# Substitutions in a nanobody designed against Tenascin-R

The target is a fibronectin type-III domain of human Tenascin-R.

Target sequence: PPANLTASEVTRQSALISWQPPRAEIENYVLTYKSTDGSRKELIVDAEDTWIRLEGLLENTDYTVLLQAAQDTTWSSITSTAFTTGGR

Starting nanobody (both chains are numbered sequentially): EVQLVESGGGLVQAGGSLRLSCAASGSISDFFMIGWYRQAPGKQRVVVASITRLGLTLYSNSVKGRFTISRDNAKNTVYLQMNSLKPEDTAVYYCWLRDDYDTEYWGQGTQVTVSS

In silico complex, binder last:
């Protein structure tokens, strides 16, 4: 699985999500972010990426990010992190 | 607790098709993805295909272009359409689900045998 999933540079409507890639060769990542109000987004992230900036987020909102690395023969366990938008 | 029940396995000649079904029951509310693994005799269990809660599909390279995963939200059921079957597709196929809390659930498995 990916390591050290971290949210940083959090603004009112965006956040930088970064991680350490797993040691194994992977095909891609599946990234999900969801809020407590029930919104959910899912993305396929390229295997060579170690960060992505999420845009268009709701202000003053708690988010959970779930990240899974997908290998050809296995899909990893999920790593997760959380952050809150809103400028504080 | 989630229970997964597979159906649709059987014997088919090479080049043929089968459609597997997996019905999910129980308290399924926060799944991350659901799909299929398979295990051939003497081999490790490997991934075949999955579909996420919002409908993203993922396939292993060995089945891309031949297998299609889909789901019927109203019935809490996931389907695997297997076309152009080859003898190397012979395996026990397991329905599998991972929830948002990283918990895995497995079905009992259904046998698929592809003869030449």
């Amino acid at each position: 699985p990916p390591a050290n999933l971290t949210a940083s540079e959090v603004t009112r409507q965006s956040a930088l999500i970064s991680w350490q890639p797993p040691r194994a060769e992977i095909e891609n990542y599946v990234l999900t972010y969801k809020s407590t109000d029930g919104s959910r987004k899912e993305l396929i992230v390229d295997a060579e990426d170690t960060w992505i900036r999420l845009e268009g987020l709701l202000e003053n909102t708690d988010y959970t990010v779930l990240l899974q690395a997908a290998q050809d023969t296995t899909w990893s366990s999920i790593t997760s992190t959380a952050f809150t938008t809103g400028g504080r | 607790e989630v229970q997964l029940v597979e159906s649709g396995g059987g014997l088919v000649q090479a080049g043929g098709s089968l459609r597997l079904s997996c019905a999910a029951s129980g308290s399924i509310s926060d799944f991350f993805m659901i799909g299929w693994y398979r295990q051939a005799p003497g081999k490790q269990r490997v991934v075949v295909a999955s579909i996420t809660r919002l409908g993203l599909t993922l396939y292993s390279n060995s089945v891309k272009g031949r297998f299609t995963i889909s789901r019927d939200n109203a019935k809490n059921t996931v389907y695997l359409q297997m076309n152009s079957l080859k003898p190397e597709d012979t395996a026990v196929y397991y329905c599998w689900l991972r929830d948002d809390y990283d918990t895995e659930y497995w079905g009992q498995g259904t046998q698929v045998t592809v003869s030449s």

All structures and binding effects here are computational predictions, not experimental measurements.

1. Q: Does F32T, in CDR1, leave the predicted affinity of the starting nanobody intact? A: No, it drops sharply. The binder's Phe32 rests against Val30, Leu66 and Gln68 on the target's strands and Ile78 on an adjoining loop. With threonine, no reliable complex is predicted. A short, partly polar side chain probably cannot cover this largely hydrophobic patch as an aromatic ring does. The starting design remains the incumbent, the best design so far and the one each mutant is made from and compared with.

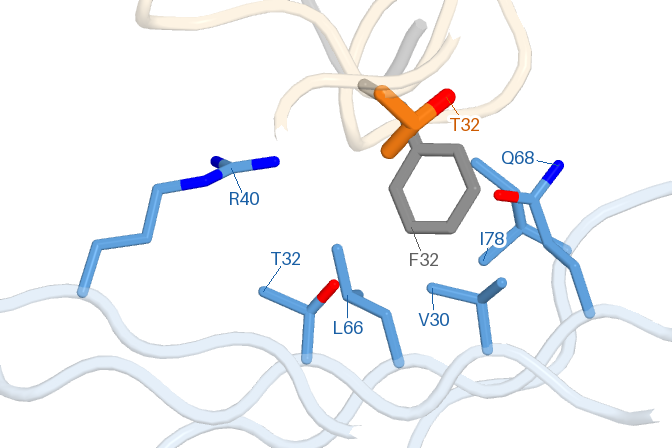
F32T is shown with the old side chain in gray, the new one in orange, and target residues Val30, Thr32, Arg40, Leu66, Gln68 and Ile78 in blue. Throughout, dashed lines are the polar contacts of just the one model drawn; the text counts only contacts that most of the models share.

2. Q: What is the verdict on D102S, in CDR3: a help, a hindrance, or neither for predicted binding? A: A help. Asp102 lies against the target's Ser77 and Ile78 and hydrogen-bonds to the Ile78 backbone. Serine gives up the Ser77 contact but keeps both interactions with Ile78. Elsewhere, the binder's Tyr37 gains contact with target Thr74 and a hydrogen bond to the Trp75 backbone, and its Ser50 gains a hydrogen bond to Trp75, while its Val47 loses touch with that tryptophan. A small, neutral hydroxyl may let the target loop settle more comfortably. This mutant becomes the incumbent.

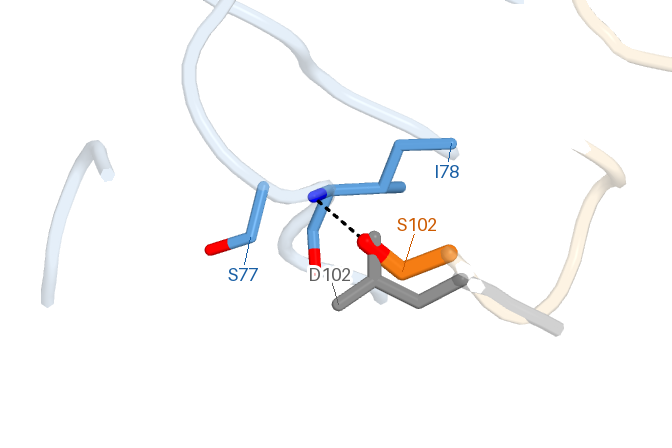
D102S is shown beside the target's Ser77 and Ile78.

3. Q: Is S102T likely to strengthen binding? A: No, it is predicted to weaken it greatly. Ser102 touches the target's Ile78 and hydrogen-bonds to its backbone. Threonine also has a hydroxyl to offer, yet the mutant cannot be placed on the target with confidence. Its extra methyl group, branching close to the backbone, may crowd the site or turn the hydroxyl away. Serine stays.

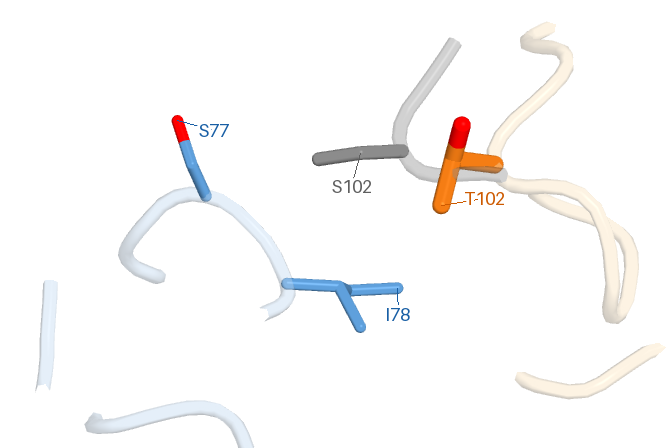
S102T is shown with target residues Ser77 and Ile78.

4. Q: Does R53E, in CDR2, make the nanobody a weaker binder in the prediction? A: Yes, weaker. The binder's Arg53 lies against the target's Arg40, putting like charges together, while its backbone hydrogen-bonds to target Glu42. Glutamate removes the clash of charges and keeps both contacts, but forms no salt bridge with Arg40. The binder's Phe31, Val47 and Ser60 gain contacts with target Arg40, Trp75 and Asp72 respectively, while its Tyr37 loses its hold on Thr74 and the Trp75 backbone. That rearrangement may cost more than the charge reversal gains, and the incumbent stands.

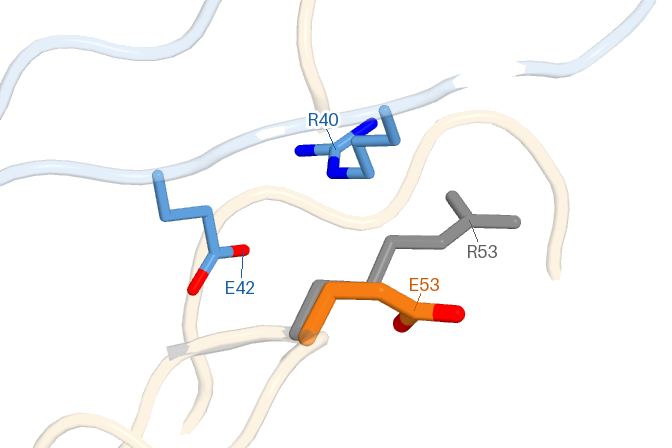
R53E is shown near the target's Arg40 and Glu42.

5. Q: If R53S were made, would you expect a stronger or weaker binder? A: Much weaker, by prediction. Serine keeps the backbone hydrogen bond to the target's Glu42 and adds side-chain hydrogen bonds to Arg40 and Glu42. However, it lacks arginine's packing against Arg40, and the binder's neighboring Leu54 loses that contact too. Binder Tyr37 again lets go of target Thr74 and Trp75. The new hydrogen bonds apparently do not make up for these losses, so the substitution is dropped.

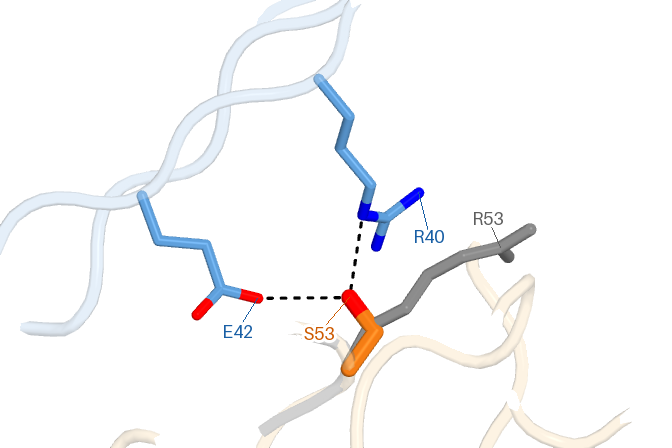
R53S is shown with Arg40 and Glu42 of the target.

6. Q: Does T52R, in CDR2, leave the modelled affinity intact? A: No, it falls steeply. The binder's Thr52 sits against the target's Glu42 and hydrogen-bonds to it. Arginine could in principle pair with that acid, but no dependable binding arrangement emerges. A site that suits a short hydroxyl side chain probably has too little room for a long one, however complementary its charge. Thr52 is retained.

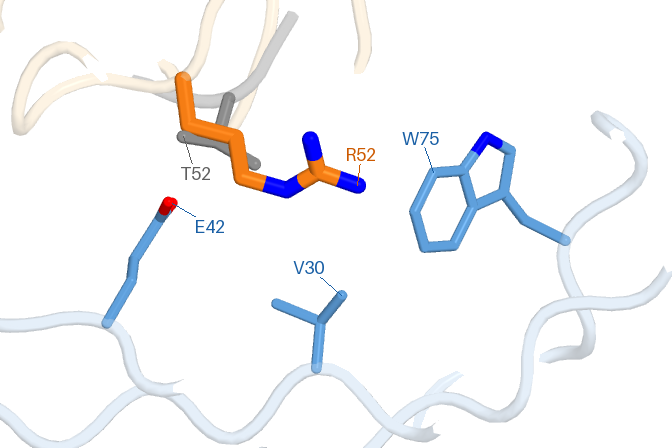
T52R is shown among target residues Val30, Glu42 and Trp75.

7. Q: Would you judge S102R a help, a hindrance, or neither for predicted binding? A: A major hindrance. It replaces the compact serine that bonds to the target's Ile78 backbone with a long, positively charged side chain, and the position of the nanobody becomes uncertain. Arginine is probably too long to make the same close approach to the loop. The incumbent keeps Ser102.

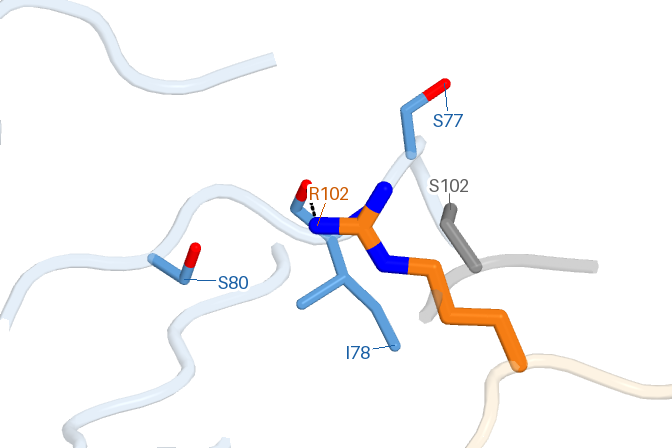
S102R is shown alongside the target's Ser77, Ile78 and Ser80.

8. Q: Is M33F, in CDR1, likely to strengthen binding? A: No, a large loss is predicted. The binder's Met33 touches both Val30 on a target strand and Trp75 on the target loop. Phenylalanine is also hydrophobic, but it yields no convincing complex. A rigid ring may not fit a space that the slender, flexible methionine can follow. Met33 stays.

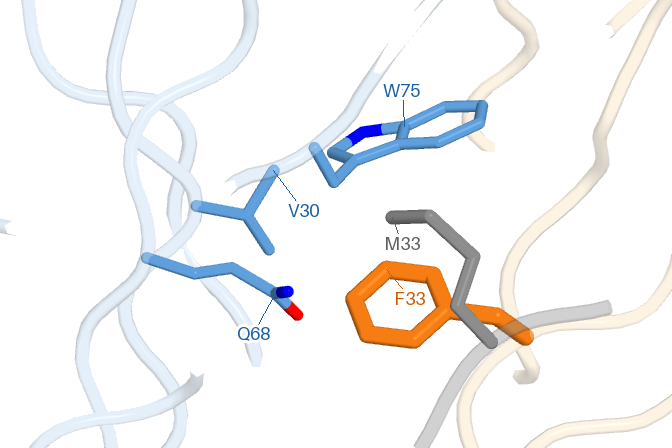
M33F is shown with target residues Val30, Gln68 and Trp75.

9. Q: Does F31Y, in CDR1, make this a weaker binder in the model? A: Yes, far weaker. The binder's Phe31 only grazes the target's Arg40, and tyrosine makes no consistent contact with the target. In addition, binder Phe32 loses contact with target Val30, and binder Ser102 no longer nestles against Ile78. The added hydroxyl may disturb how CDR1 sits, though the contacts do not show why so peripheral a change reaches so far. The mutant is set aside.

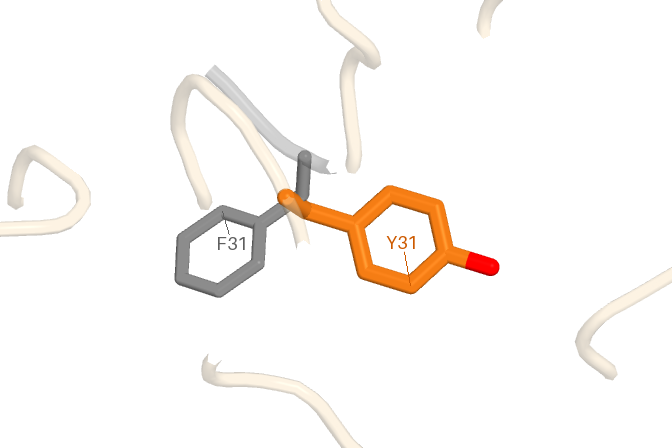
F31Y is shown with no target residue close enough to be drawn.

10. Q: If L58G were made in CDR2, would you call the predicted result stronger or weaker? A: Far weaker. The binder's Leu58 spans the target's Ile44 and Trp75, joining a strand to the loop through hydrophobic contact. With glycine, the model finds no trustworthy docking. Removing the side chain probably leaves both residues less covered and may also loosen the binder's backbone. Leucine remains.

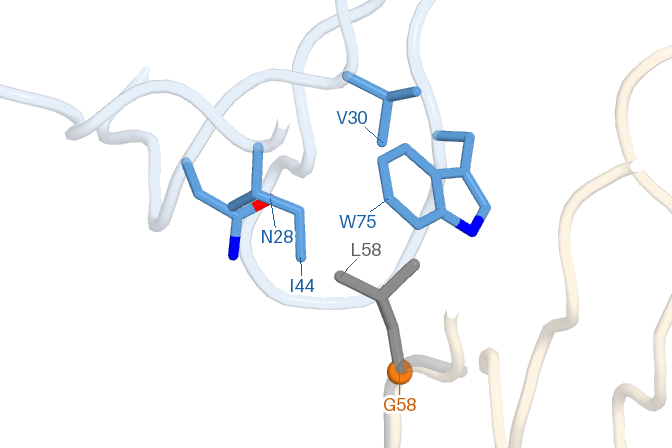
The L58G mutant is laid onto the earlier design's pose, with target residues Asn28, Val30, Ile44 and Trp75.

11. Q: Does predicted affinity survive D99R, in CDR3, intact? A: No, it drops heavily. The binder's Asp99 makes only a glancing contact with the target's Ile78, yet arginine here leaves the complex poorly defined. Direct contacts do not explain this. The aspartate may help shape CDR3, or a further positive charge next to the binder's Arg98 may be unwelcome. The incumbent is unchanged.

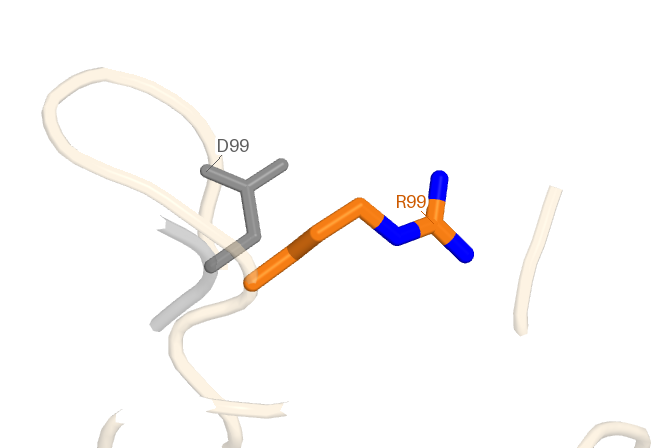
The D99R mutant is laid onto the earlier design's pose, with no target residue near enough to be drawn.

12. Q: What is the verdict on M33L for predicted binding: help, hindrance, or neither? A: A serious hindrance. Leucine is close to methionine in size and hydrophobicity, but the fit against the target's Val30 and Trp75 gives way to an uncertain placement. Together with M33F, this suggests that shape matters at this CDR1 position, where an unbranched chain may reach places that a branch or a ring cannot. Methionine is kept.

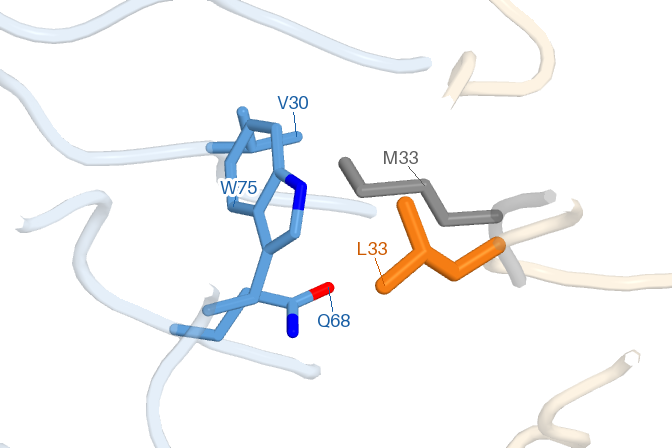
M33L is shown near the target's Val30, Gln68 and Trp75.

13. Q: Is L56Y, in CDR2, likely to strengthen binding? A: No, it is expected to weaken it considerably. The binder's Leu56 lies along a target strand, touching Glu42 and Ile44. Tyrosine offers more surface and a hydroxyl, but no well-defined complex results. Its longer, flat side chain may be unable to lie against the strand without displacing CDR2. Leu56 stays in place.

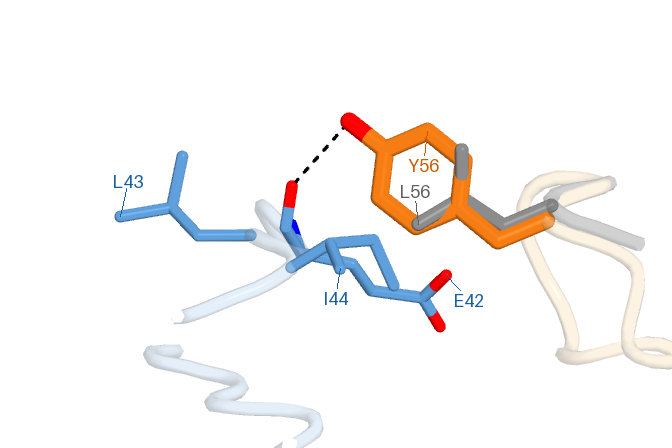
L56Y is shown with target residues Glu42, Leu43 and Ile44.

14. Q: Does R53N make the nanobody a weaker predicted binder? A: No, a stronger one. Like arginine, asparagine leans against the target's Arg40 and keeps the backbone hydrogen bond to Glu42, but it brings no positive charge. Relief of repulsion is a plausible benefit, although it cannot be the whole explanation, because glutamate and serine also remove that charge. Of these replacements, only asparagine leaves the rest of the interface undisturbed, including the contacts of binder Tyr37. The incumbent now carries D102S/R53N.

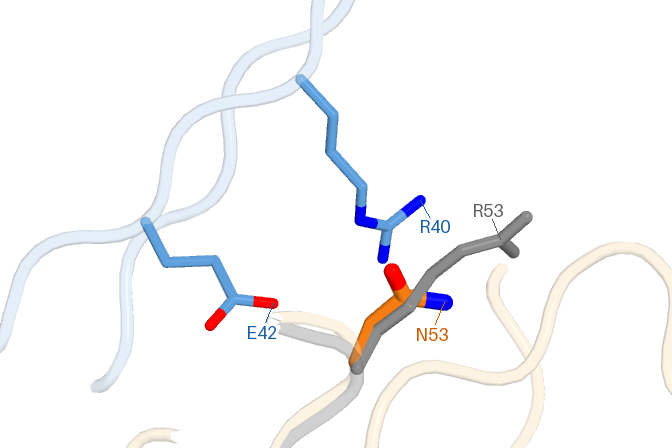
R53N is shown beside target residues Arg40 and Glu42.

15. Q: If S50R were made in CDR2, would you expect a stronger or weaker binder? A: The prediction is much weaker. The binder's Ser50 touches the target's Trp75 and hydrogen-bonds to it. Arginine can stack on aromatic rings, but here no credible binding mode is found. The binder's Met33, Leu58 and Trp96 already gather around that tryptophan, so there is probably no space for a large charged group. Ser50 is retained.

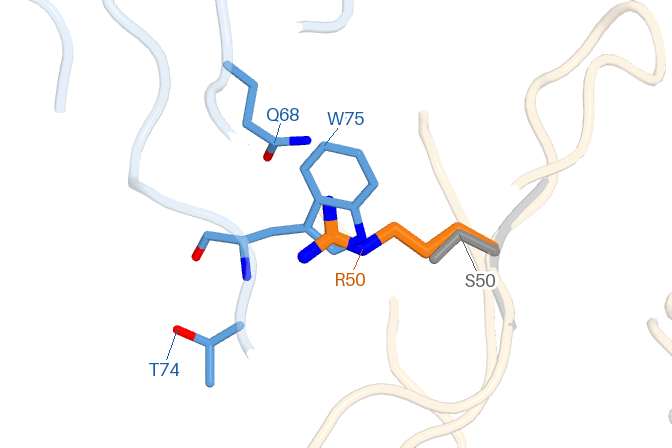
The S50R mutant is laid onto the earlier design's pose, with the target's Gln68, Thr74 and Trp75.

16. Q: Does R98Y, in CDR3, leave the computed affinity intact? A: No, much of it is lost. The binder's Arg98 hydrogen-bonds to the target's Gln68 and the backbone of Ser76, and rests against Ile78. With tyrosine, the predicted docking becomes unreliable. A stiff ring with a lone hydroxyl probably cannot replace a flexible side chain that donates hydrogen bonds to both strand and loop. Arginine stays.

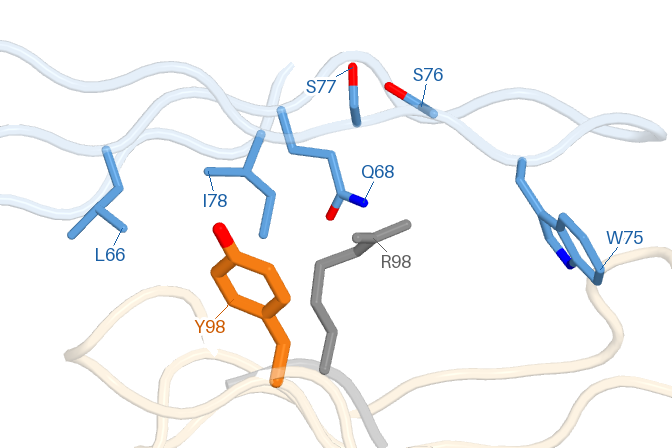
R98Y is shown among target residues Leu66, Gln68, Trp75, Ser76, Ser77 and Ile78.

17. Q: Is S102L a help, a hindrance, or neither for modelled binding? A: A large hindrance. Leucine still touches the target's Ile78, but its side chain cannot make serine's hydrogen bond to the backbone. The binder's Val47 regains target Trp75, while its Met33 loses Val30 and its Tyr37 loses Thr74 and the bond to Trp75. Hydrophobic contact seems a poor trade here. Across the residues tried at 102, the site appears to prefer a very small, neutral hydrogen-bond donor, and serine remains.

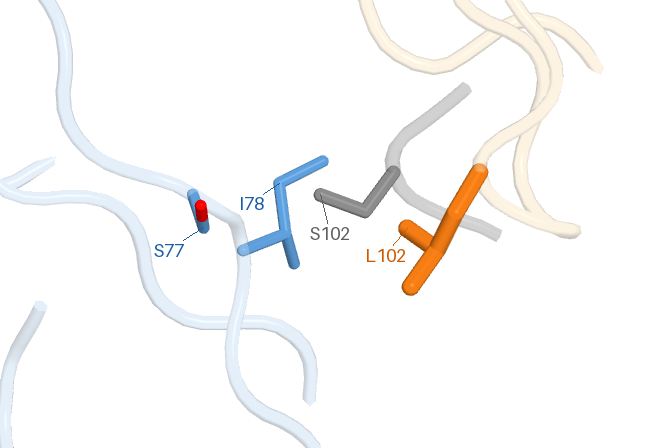
S102L is shown with the target's Ser77 and Ile78.

18. Q: Is D100E, in CDR3, likely to strengthen binding? A: No, it probably weakens it severely. The binder's Asp100 forms salt bridges with the target's Lys34 and Arg40 and touches Leu66. Glutamate keeps the negative charge, yet the model no longer settles on a convincing complex. The extra methylene may carry the carboxylate past the spot where it can meet both partners. Asp100 is kept.

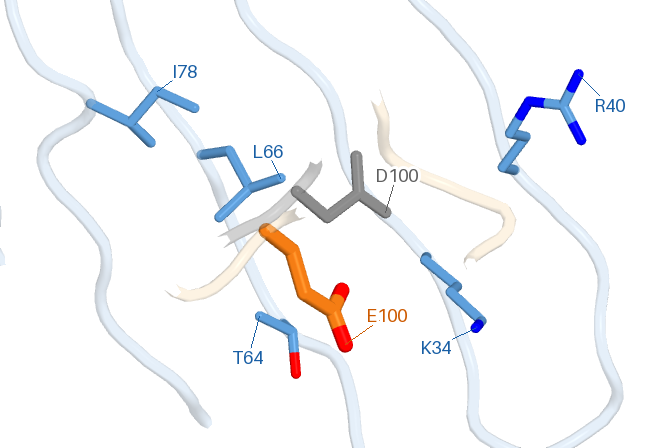
D100E is shown with target residues Lys34, Arg40, Thr64, Leu66 and Ile78.

19. Q: Does D100T make this a weaker predicted binder? A: Yes, weaker by a wide margin. Threonine is short like aspartate, but has no charge to pair with the target's Lys34 and Arg40, and the mutant's placement is again doubtful. Read alongside D100E, this suggests that the site needs both a negative charge and the reach of aspartate. The incumbent stands.

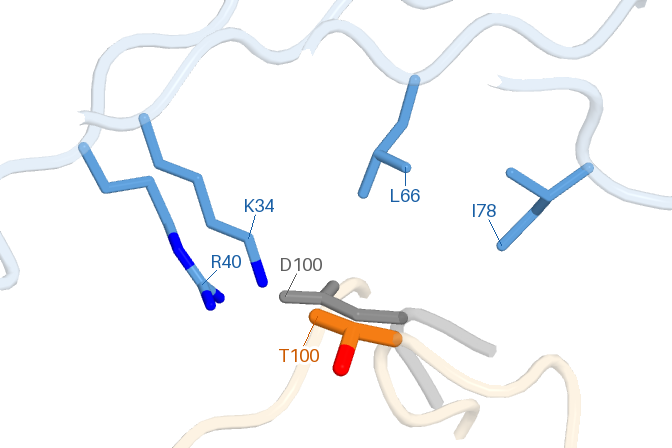
D100T is shown near the target's Lys34, Arg40, Leu66 and Ile78.

The best design overall is D102S/R53N, which has a confidently modelled interface and is predicted to bind far better than the starting nanobody.

Final sequence: EVQLVESGGGLVQAGGSLRLSCAASGSISDFFMIGWYRQAPGKQRVVVASITNLGLTLYSNSVKGRFTISRDNAKNTVYLQMNSLKPEDTAVYYCWLRDDYSTEYWGQGTQVTVSS

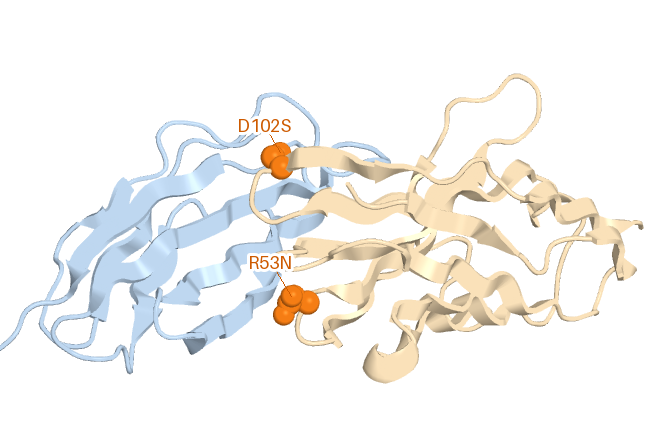
The whole final complex is shown with the target in pale blue, the binder in pale orange, and the side chains that differ from the start as orange spheres.

The predictions favor a binder that covers the target's strands while holding the loop from Thr73 to Ile78. On the hydrophobic surface, they favor an aromatic ring at binder position 32 over Val30, Leu66 and Ile78, flexible methionine at 33 between Val30 and Trp75, and leucines at 56 and 58 against Ile44. Target Trp75 is a hub, met by binder Met33, Leu58 and Trp96 and hydrogen-bonded by a small serine at 50. The framework residues Tyr37, Val46 and Val47 also hold this loop, and Leu54 lies along target Arg40 to Glu42, though these and Trp96 were never varied.

For polar contacts, the predictions favor aspartate at binder position 100 for the target's Lys34 and Arg40, threonine at 52 for Glu42, and neutral asparagine at 53 beside Arg40. They also favor arginine at 98 for Gln68 and the Ser76 backbone, and serine at 102 for the Ile78 backbone.

They argue against arginine at binder positions 50, 52 and 102, against stripping hydrophobic bulk from 32 or 58, and against aromatic replacements at 33, 56 and 98. Phe31 and Asp99 are better kept despite their slight contact with the target. Even conservative swaps such as S102T, M33L and D100E are strongly disfavored, so the length and shape of a side chain appear to matter here as much as its chemical class.